The target was a GNAT family N-acetyltransferase: MSLRADRPARRGDPVTDDDVEIVRDDEASRYRLLLGGGQAGFAKFRASPGRIIFTHTVVDPAFEGRGLGSMLARFVVEDAVRRGERIVPRCPFIAAWLRKHPGYEESIDWPGGQPATA

The starting nanobody, numbered sequentially along its chain, was: QLQLQESGPGLVKPSETLSLTCTVSGGILIGMNQALSWIRQPPGKGLEWIGHIDEFGDTKYNPSLENRVTISVDTSKNQFSLKLSSVTAADTAVYYCARGELTSLEEYELDYRGQGTLVTVSS

Here is the predicted structure of the unmutated complex.
């Protein structure tokens, strides 16, 4: 199944398949969102020992509605946790994603202290 | 109807510091994934990027100018500024302030630009 060629965009249709790849590029300090081998977005970071600060997250607007932003956010959060890094979500997109997806609280250092619920 | 307006002296003596301010009206100064930029155009030449400052205060400067450039923000006045030190006649140009949006290819594309202000470096 080709995610880009064979189906109209539908709410909830995943960009699920073998065409989506997210890779961490430490030399450039970002996670790259690749769709069919081309960059469709990124999550930029600054890393130090045990700590990763997410600063910018962008997904190409041409691919909105495919769930790519949530895939990217989930991947980078889980990868940082797997690596034992404490997450500083300065990027509003990742900060919002974290507020909506419980289970990572012990790995988060909120900028300016713990965010208010709401 | 966001508007950017450059202000500052139009004449600067050699070796002194060129200082410009950009005032943003009709909206916020800078939001998520935006950067505030300075660009110049010397007479008869193309546009030259000077540098930018992002929403976190992090700067990036044109390597050919970086030892002479400071870009800073004053959010209380909805302004950002350029200081270019040790100017020479080669720094005579029309200076523009601008705001851009970060793309998925990691570049800032400008969506607003001021009218520009001529700064002449002359004795």
């Amino acid at each position: 199944m080709s995610l880009r060629a064979d189906r109209p965009a539908r709410r909830g249709d995943p960009v699920t398949d073998d065409d989506v790849e997210i890779v961490r590029d430490d030399e450039a300090s970002r996670y790259r969102l690749l769709l069919g081998g081309g960059q469709a977005g990124f999550a930029k970071f600054r890393a130090s020992p045990g700590r990763i600060i997410f600063t910018h997250t962008v997904v190409d607007p041409a691919f909105e509605g495919r769930g790519l932003g949530s895939m990217l956010a989930r991947f980078v959060v889980e990868d940082a946790v797997r690596r034992g890094e404490r997450i500083v979500p300065r990027c509003p997109f990742i900060a919002a994603w974290l507020r909506k997806h419980p289970g990572y609280e012990e790995s988060i250092d909120w900028p300016g202290g713990q965010p208010a619920t709401a | 109807q966001l508007q950017l307006q450059e202000s500052g002296p139009g004449l600067v003596k050699p070796s002194e510091t060129l200082s410009l301010t950009c005032t943003v009206s009709g909206g916020i100064l800078i939001g998520m994934n935006q950067a505030l930029s300075w660009i110049r155009q010397p007479p008869g030449k193309g546009l030259e990027w000077i540098g930018h400052i992002d929403e976190f205060g992090d700067t990036k400067y044109n390597p050919s100018l970086e030892n002479r450039v400071t870009i800073s923000v004053d959010t209380s006045k909805n302004q950002f500024s350029l200081k270019l030190s040790s100017v020479t006649a080669a720094d005579t140009a029309v200076y523009y302030c601008a705001r851009g949006e970060l793309t998925s290819l990691e570049e800032y594309e400008l969506d607003y630009r001021g009218q520009g202000t001529l700064v002449t470096v002359s004795s």

All structures and effects on binding described here came from computation, and none was measured.

The first mutant, Asp54Ile in CDR2, was computed to be strongly unfavorable relative to the starting design. Asp54 had only grazed the target's His56, yet with isoleucine there the nanobody could not be placed reliably on the target. So slight a contact did not explain the loss, though the aspartate may have helped to shape its loop.

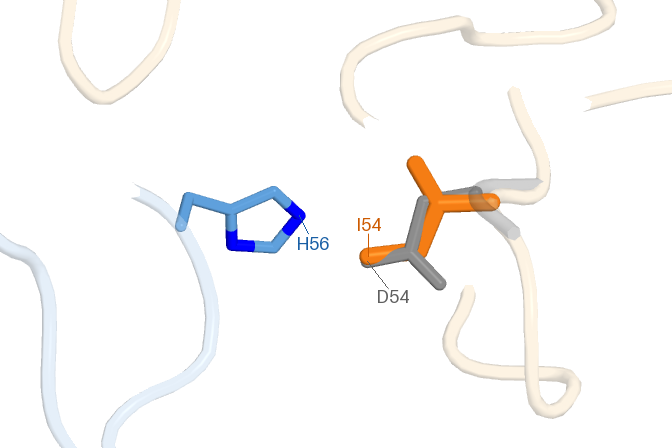
Asp54Ile laid onto the earlier pose near target His56, with the old side chain in gray, the new one in orange and the target in blue. Only one of the repeated predictions is pictured each time, with dashes for its possible hydrogen bonds; the discussion ignores those that don't recur across predictions.

Ser104Val, in CDR3, was computed to be favorable and became the incumbent. The serine had rested against target Asp60 and made a backbone hydrogen bond to target Gln39. Valine kept both interactions and also reached the target's Ala40 and Val59, so the gain probably came from fitting a small nonpolar side chain against nonpolar neighbors.

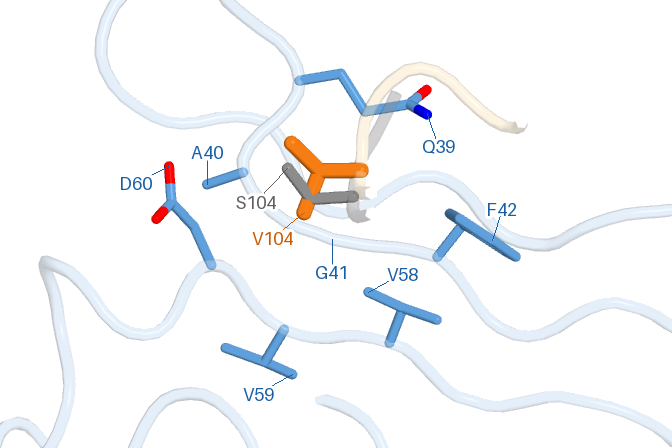
Ser104Val among target Gln39, Ala40, Val59 and Asp60.

At the same position, Val104Glu was computed to be highly unfavorable. No dependable binding geometry emerged for this mutant. Glutamate would have brought a longer, charged side chain to the spot where valine met target Ala40 and Val59, and repulsion from target Asp60 may have added to the cost.

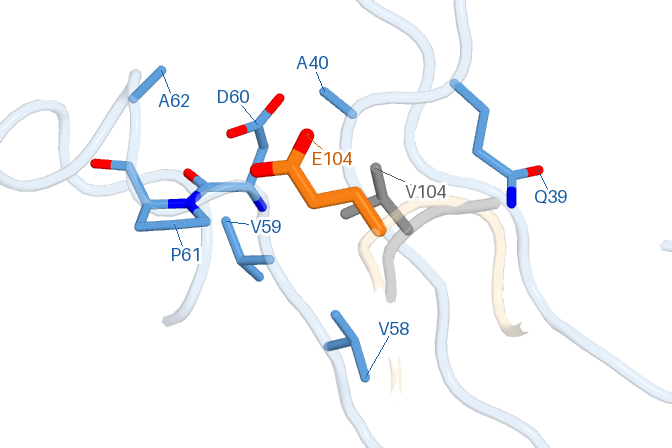
Val104Glu laid onto the earlier pose beside target Gln39, Ala40, Val59 and Asp60.

The computed effect of Leu102Asn, also in CDR3, was strongly unfavorable. Leucine had lain against Phe42, His56 and Val58 on the target's strands, whereas the asparagine mutant had no well-defined placement. The two side chains are similar in size, which suggested that this largely nonpolar patch needed a hydrophobic partner.

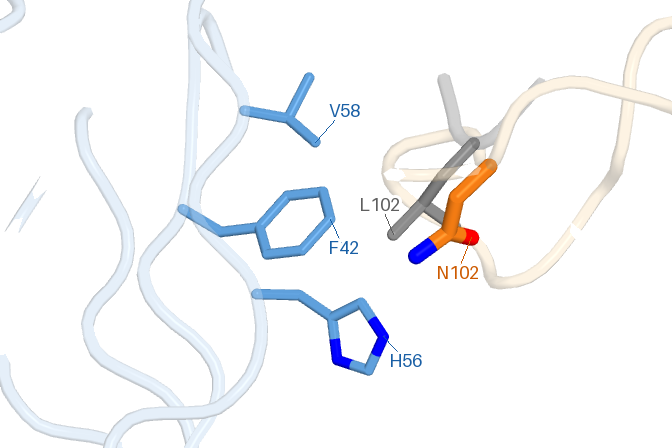
Leu102Asn superimposed on the earlier pose, with target Phe42, His56 and Val58.

Asp58Trp in CDR2 was computed to be roughly neutral, and the incumbent kept its aspartate. The change exchanged a salt bridge with target Arg46 for packing against that arginine and target Thr55. An indole ring can lie well along an arginine side chain, and the new contacts may have about repaid the lost charge pair.

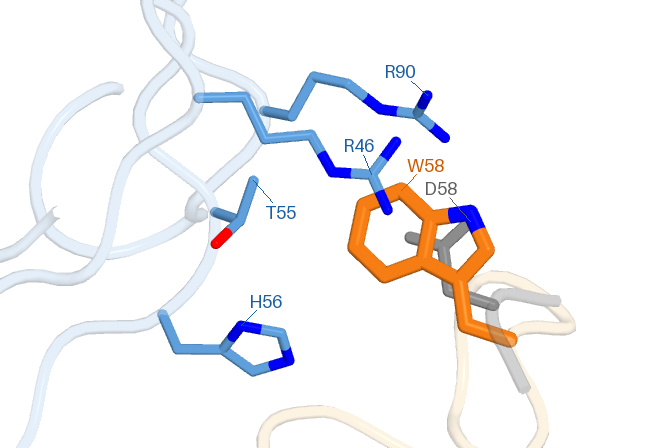
Asp58Trp with target Arg46, Thr55, His56 and Arg90.

For Glu55Tyr, in the same loop, the computed result was very unfavorable. Glutamate had formed a hydrogen bond with target His56, and with tyrosine the model found no convincing arrangement of the complex. Tyrosine can form hydrogen bonds too, but its bulky, neutral ring was presumably a poor substitute for a flexible carboxylate.

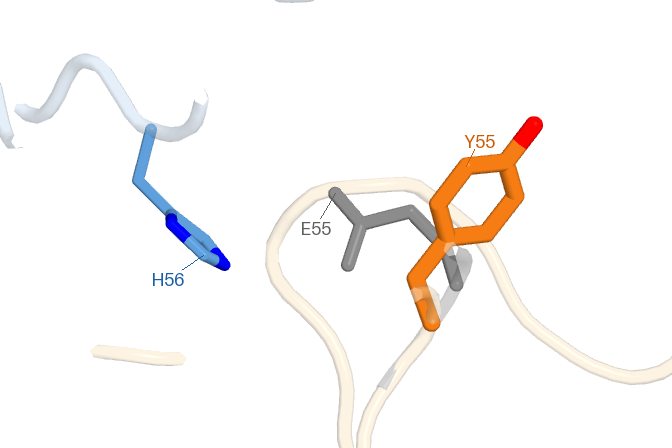
Glu55Tyr next to target His56.

The CDR2 change Asp54Asn was computed to be strongly unfavorable. As with isoleucine, a residue that merely brushed target His56 was replaced and the complex became uncertain. Because asparagine nearly preserves the shape of aspartate, the two mutants together pointed to a need for the carboxylate itself, although the contacts did not show why.

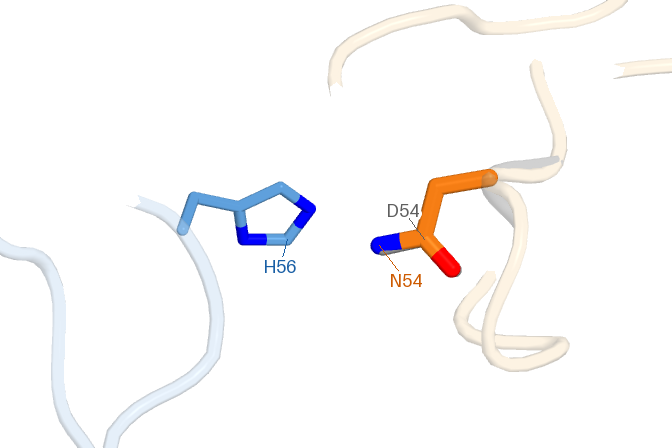
Asp54Asn laid onto the earlier pose near target His56.

Tyr108Ala, in CDR3, came out as highly unfavorable in the computation. The tyrosine had made only glancing contact with target His56, but without its ring the nanobody had no reliable position. That contact seemed too small to account for the effect, leaving an indirect role, such as supporting CDR3, as a possibility.

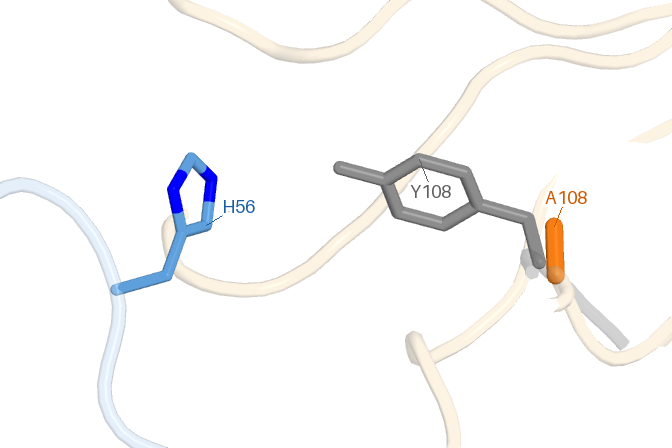
Tyr108Ala beside target His56.

Back in CDR2, Glu55Asn was computed to be unfavorable. The hydrogen bond to target His56 gave way to a faint contact, plausibly because asparagine is shorter and uncharged. The penalty was smaller than with tyrosine, but neither replacement matched glutamate.

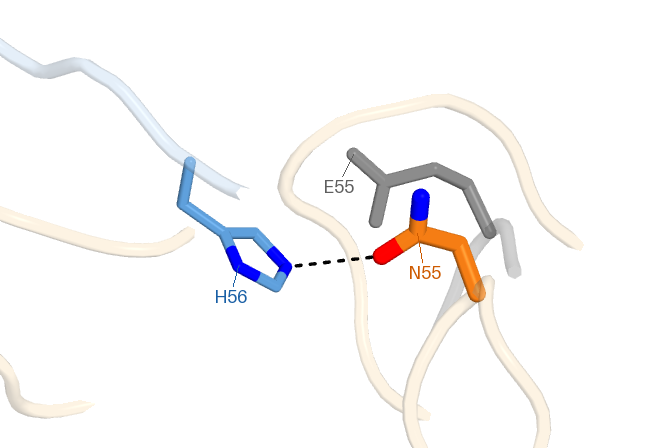
Glu55Asn with target His56.

Glu106Gln in CDR3 had a strongly unfavorable computed effect. Glutamate had formed salt bridges with target Arg30 and Arg32, hydrogen-bonded to target Gln39, and lain against target Arg30 and Phe42. The glutamine mutant could not be positioned with any certainty. Since glutamine offers the same reach and can still form hydrogen bonds, the missing negative charge was the likely cause.

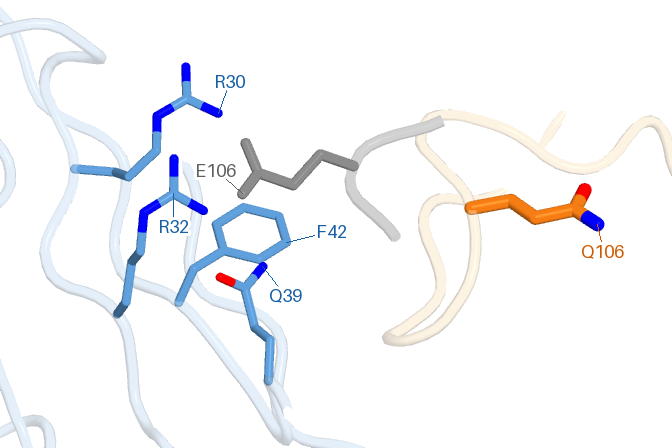
Glu106Gln superimposed on the earlier pose, with target Arg30, Arg32, Gln39 and Phe42.

The next mutant, Val104Thr, was computed to be very unfavorable. Threonine retained the backbone hydrogen bond to target Gln39 and the packing against target Ala40 and Asp60, but lost the contact with target Val59. Replacing a methyl with a hydroxyl may have put a polar group where it was costly to shed water, consistent with serine and glutamate also ranking below valine. Even so, the penalty was large for so modest a shift in contacts.

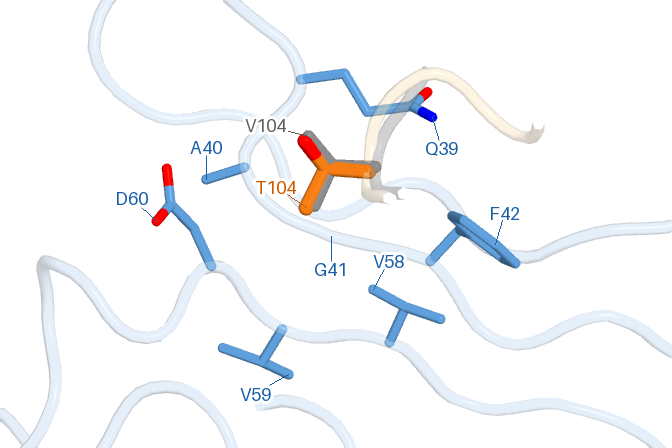
Val104Thr among target Gln39, Ala40, Val59 and Asp60.

In CDR1, Met32Val was computed to be favorable, and it joined Val104 in the incumbent. Both methionine and valine sat against Pro92, in a helix of the target, so no new contact explained the gain. The shorter, less flexible valine may have made that nonpolar contact while giving up less conformational freedom.

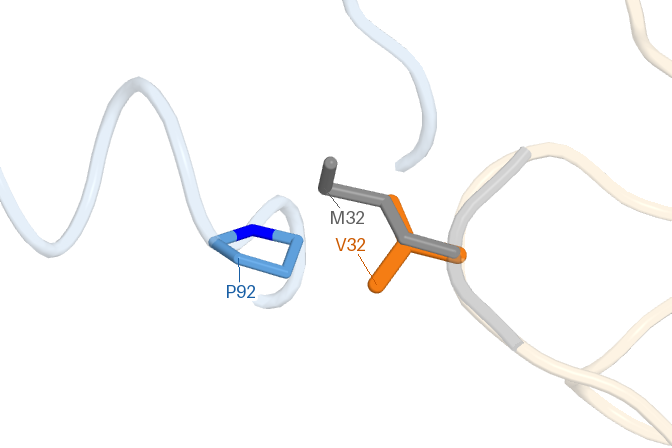
Met32Val against target Pro92.

The computed effect of Glu101Arg in CDR3 was favorable, and this change too was carried forward. Neither side chain made a persistent contact with the target, so the interface offered no direct explanation. Reversing the charge could have altered the loop's conformation or the longer-range electrostatics of a rather acidic CDR3.

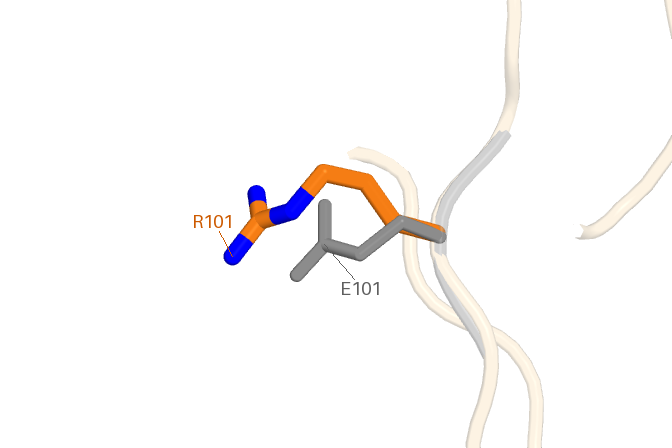
Glu101Arg, with no target residue near enough to be drawn.

Against this incumbent, Tyr108Arg was computed to be strongly unfavorable. The tyrosine's light touch on target His56 disappeared, and arginine found no lasting partner on the target. A long, charged side chain apparently could not supply whatever support the ring had given.

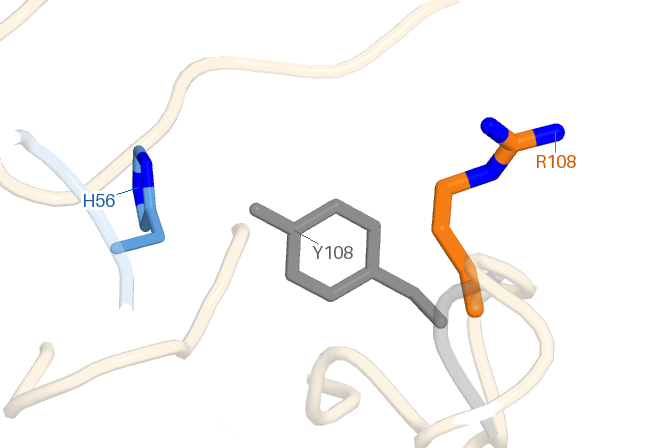
Tyr108Arg near target His56.

With Tyr108Leu, the computed outcome was again highly unfavorable. Leucine likewise lost the marginal contact with target His56 and made no stable one in its place. Hydrophobic bulk alone therefore seemed insufficient, and the tyrosine's flat ring, its hydroxyl or both may have mattered.

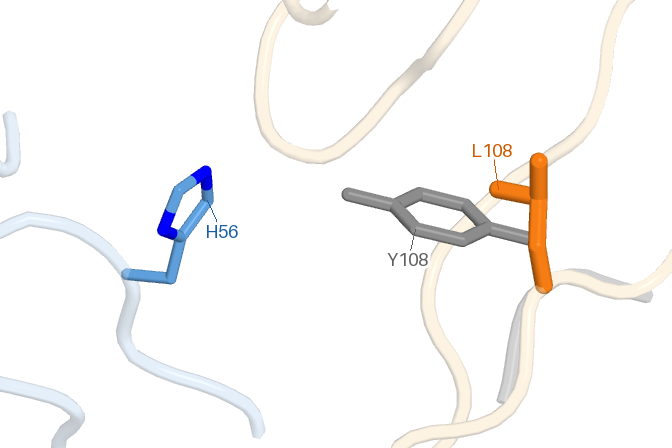
Tyr108Leu near target His56.

Phe56Asp in CDR2 was computed to be very unfavorable. The phenyl ring had nestled against the target's Thr55, His56 and Arg90, and aspartate only skimmed those residues. No salt bridge with Arg90 appeared in compensation, which suggested that this site rewarded a broad packing surface more than a complementary charge.

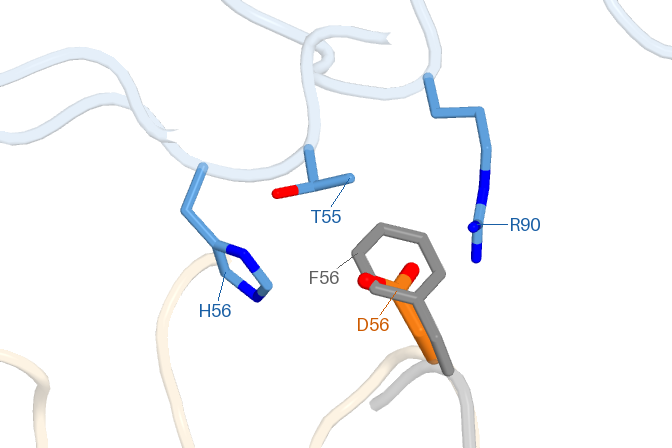
Phe56Asp with target Thr55, His56 and Arg90.

Tyr108Ala was then made in the incumbent carrying Val32 and Arg101, and was once more computed to be strongly unfavorable. Alanine had no sustained contact where tyrosine had grazed target His56, and this time the model showed shifts elsewhere. The nanobody's Asp54 gained a salt bridge with target Lys44 and a hydrogen bond to target His56, while its Phe56 gained a backbone hydrogen bond to target Arg46. Its Leu102, however, came away from target Phe42, His56 and Val58. This fitted the idea that Tyr108 helped hold Leu102 in place, and that the added polar contacts could not make up for the lost packing.

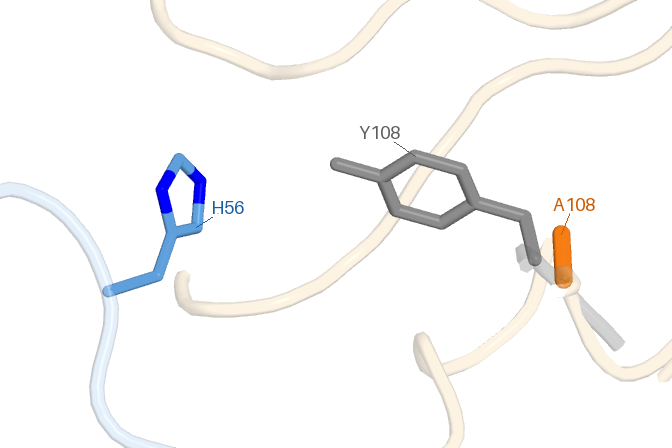
Tyr108Ala shown with target His56.

Glu106Lys was computed to be highly unfavorable. Where glutamate had paired with target Arg30 and Arg32, lysine would have presented a like charge, and no trustworthy model of the complex resulted. Taken with the glutamine mutant, this argued for an acidic residue at this point in CDR3.

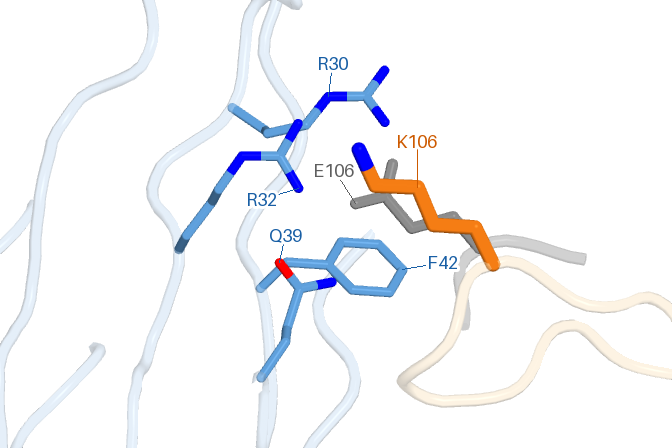
Glu106Lys laid onto the earlier pose, with target Arg30, Arg32, Gln39 and Phe42.

The best design overall combined Met32Val, Glu101Arg and Ser104Val. It was computed to be far more favorable than the start, and its interface was predicted with moderate confidence. Its sequence was: QLQLQESGPGLVKPSETLSLTCTVSGGILIGVNQALSWIRQPPGKGLEWIGHIDEFGDTKYNPSLENRVTISVDTSKNQFSLKLSSVTAADTAVYYCARGRLTVLEEYELDYRGQGTLVTVSS

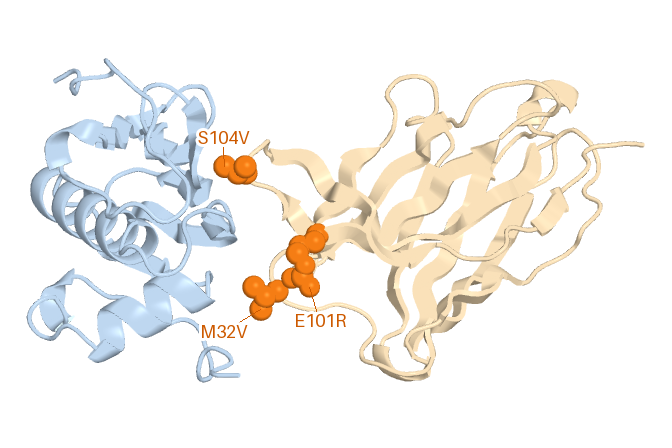
The whole final complex, with the target in pale blue, the nanobody in pale orange and the side chains that differ from the start as orange spheres.

For this target, the predictions favored a CDR3 that combined nonpolar packing with a well-placed negative charge. That meant hydrophobic Leu102 against target Phe42, His56 and Val58, and acidic Glu106 facing target Arg30 and Arg32. Between them, small nonpolar Val104 lay against target Ala40 and Asp60, with a backbone hydrogen bond to target Gln39. In CDR2 the predictions favored Glu55 as a hydrogen-bond partner for target His56, and aromatic Phe56 across target Thr55, His56 and Arg90, while position 58 accepted either aspartate or tryptophan beside target Arg46. In CDR1, compact Val32 suited target Pro92, and Asn33, which was never varied, hydrogen-bonded to the backbone of target Thr57.

The predictions disfavored polar side chains at nanobody positions 102 and 104, an aspartate in place of the ring at 56, and loss of the acid at 55 or 106. They also favored arginine over glutamate at 101 and strongly favored keeping Asp54 and Tyr108, even though these residues made little or no contact with the target.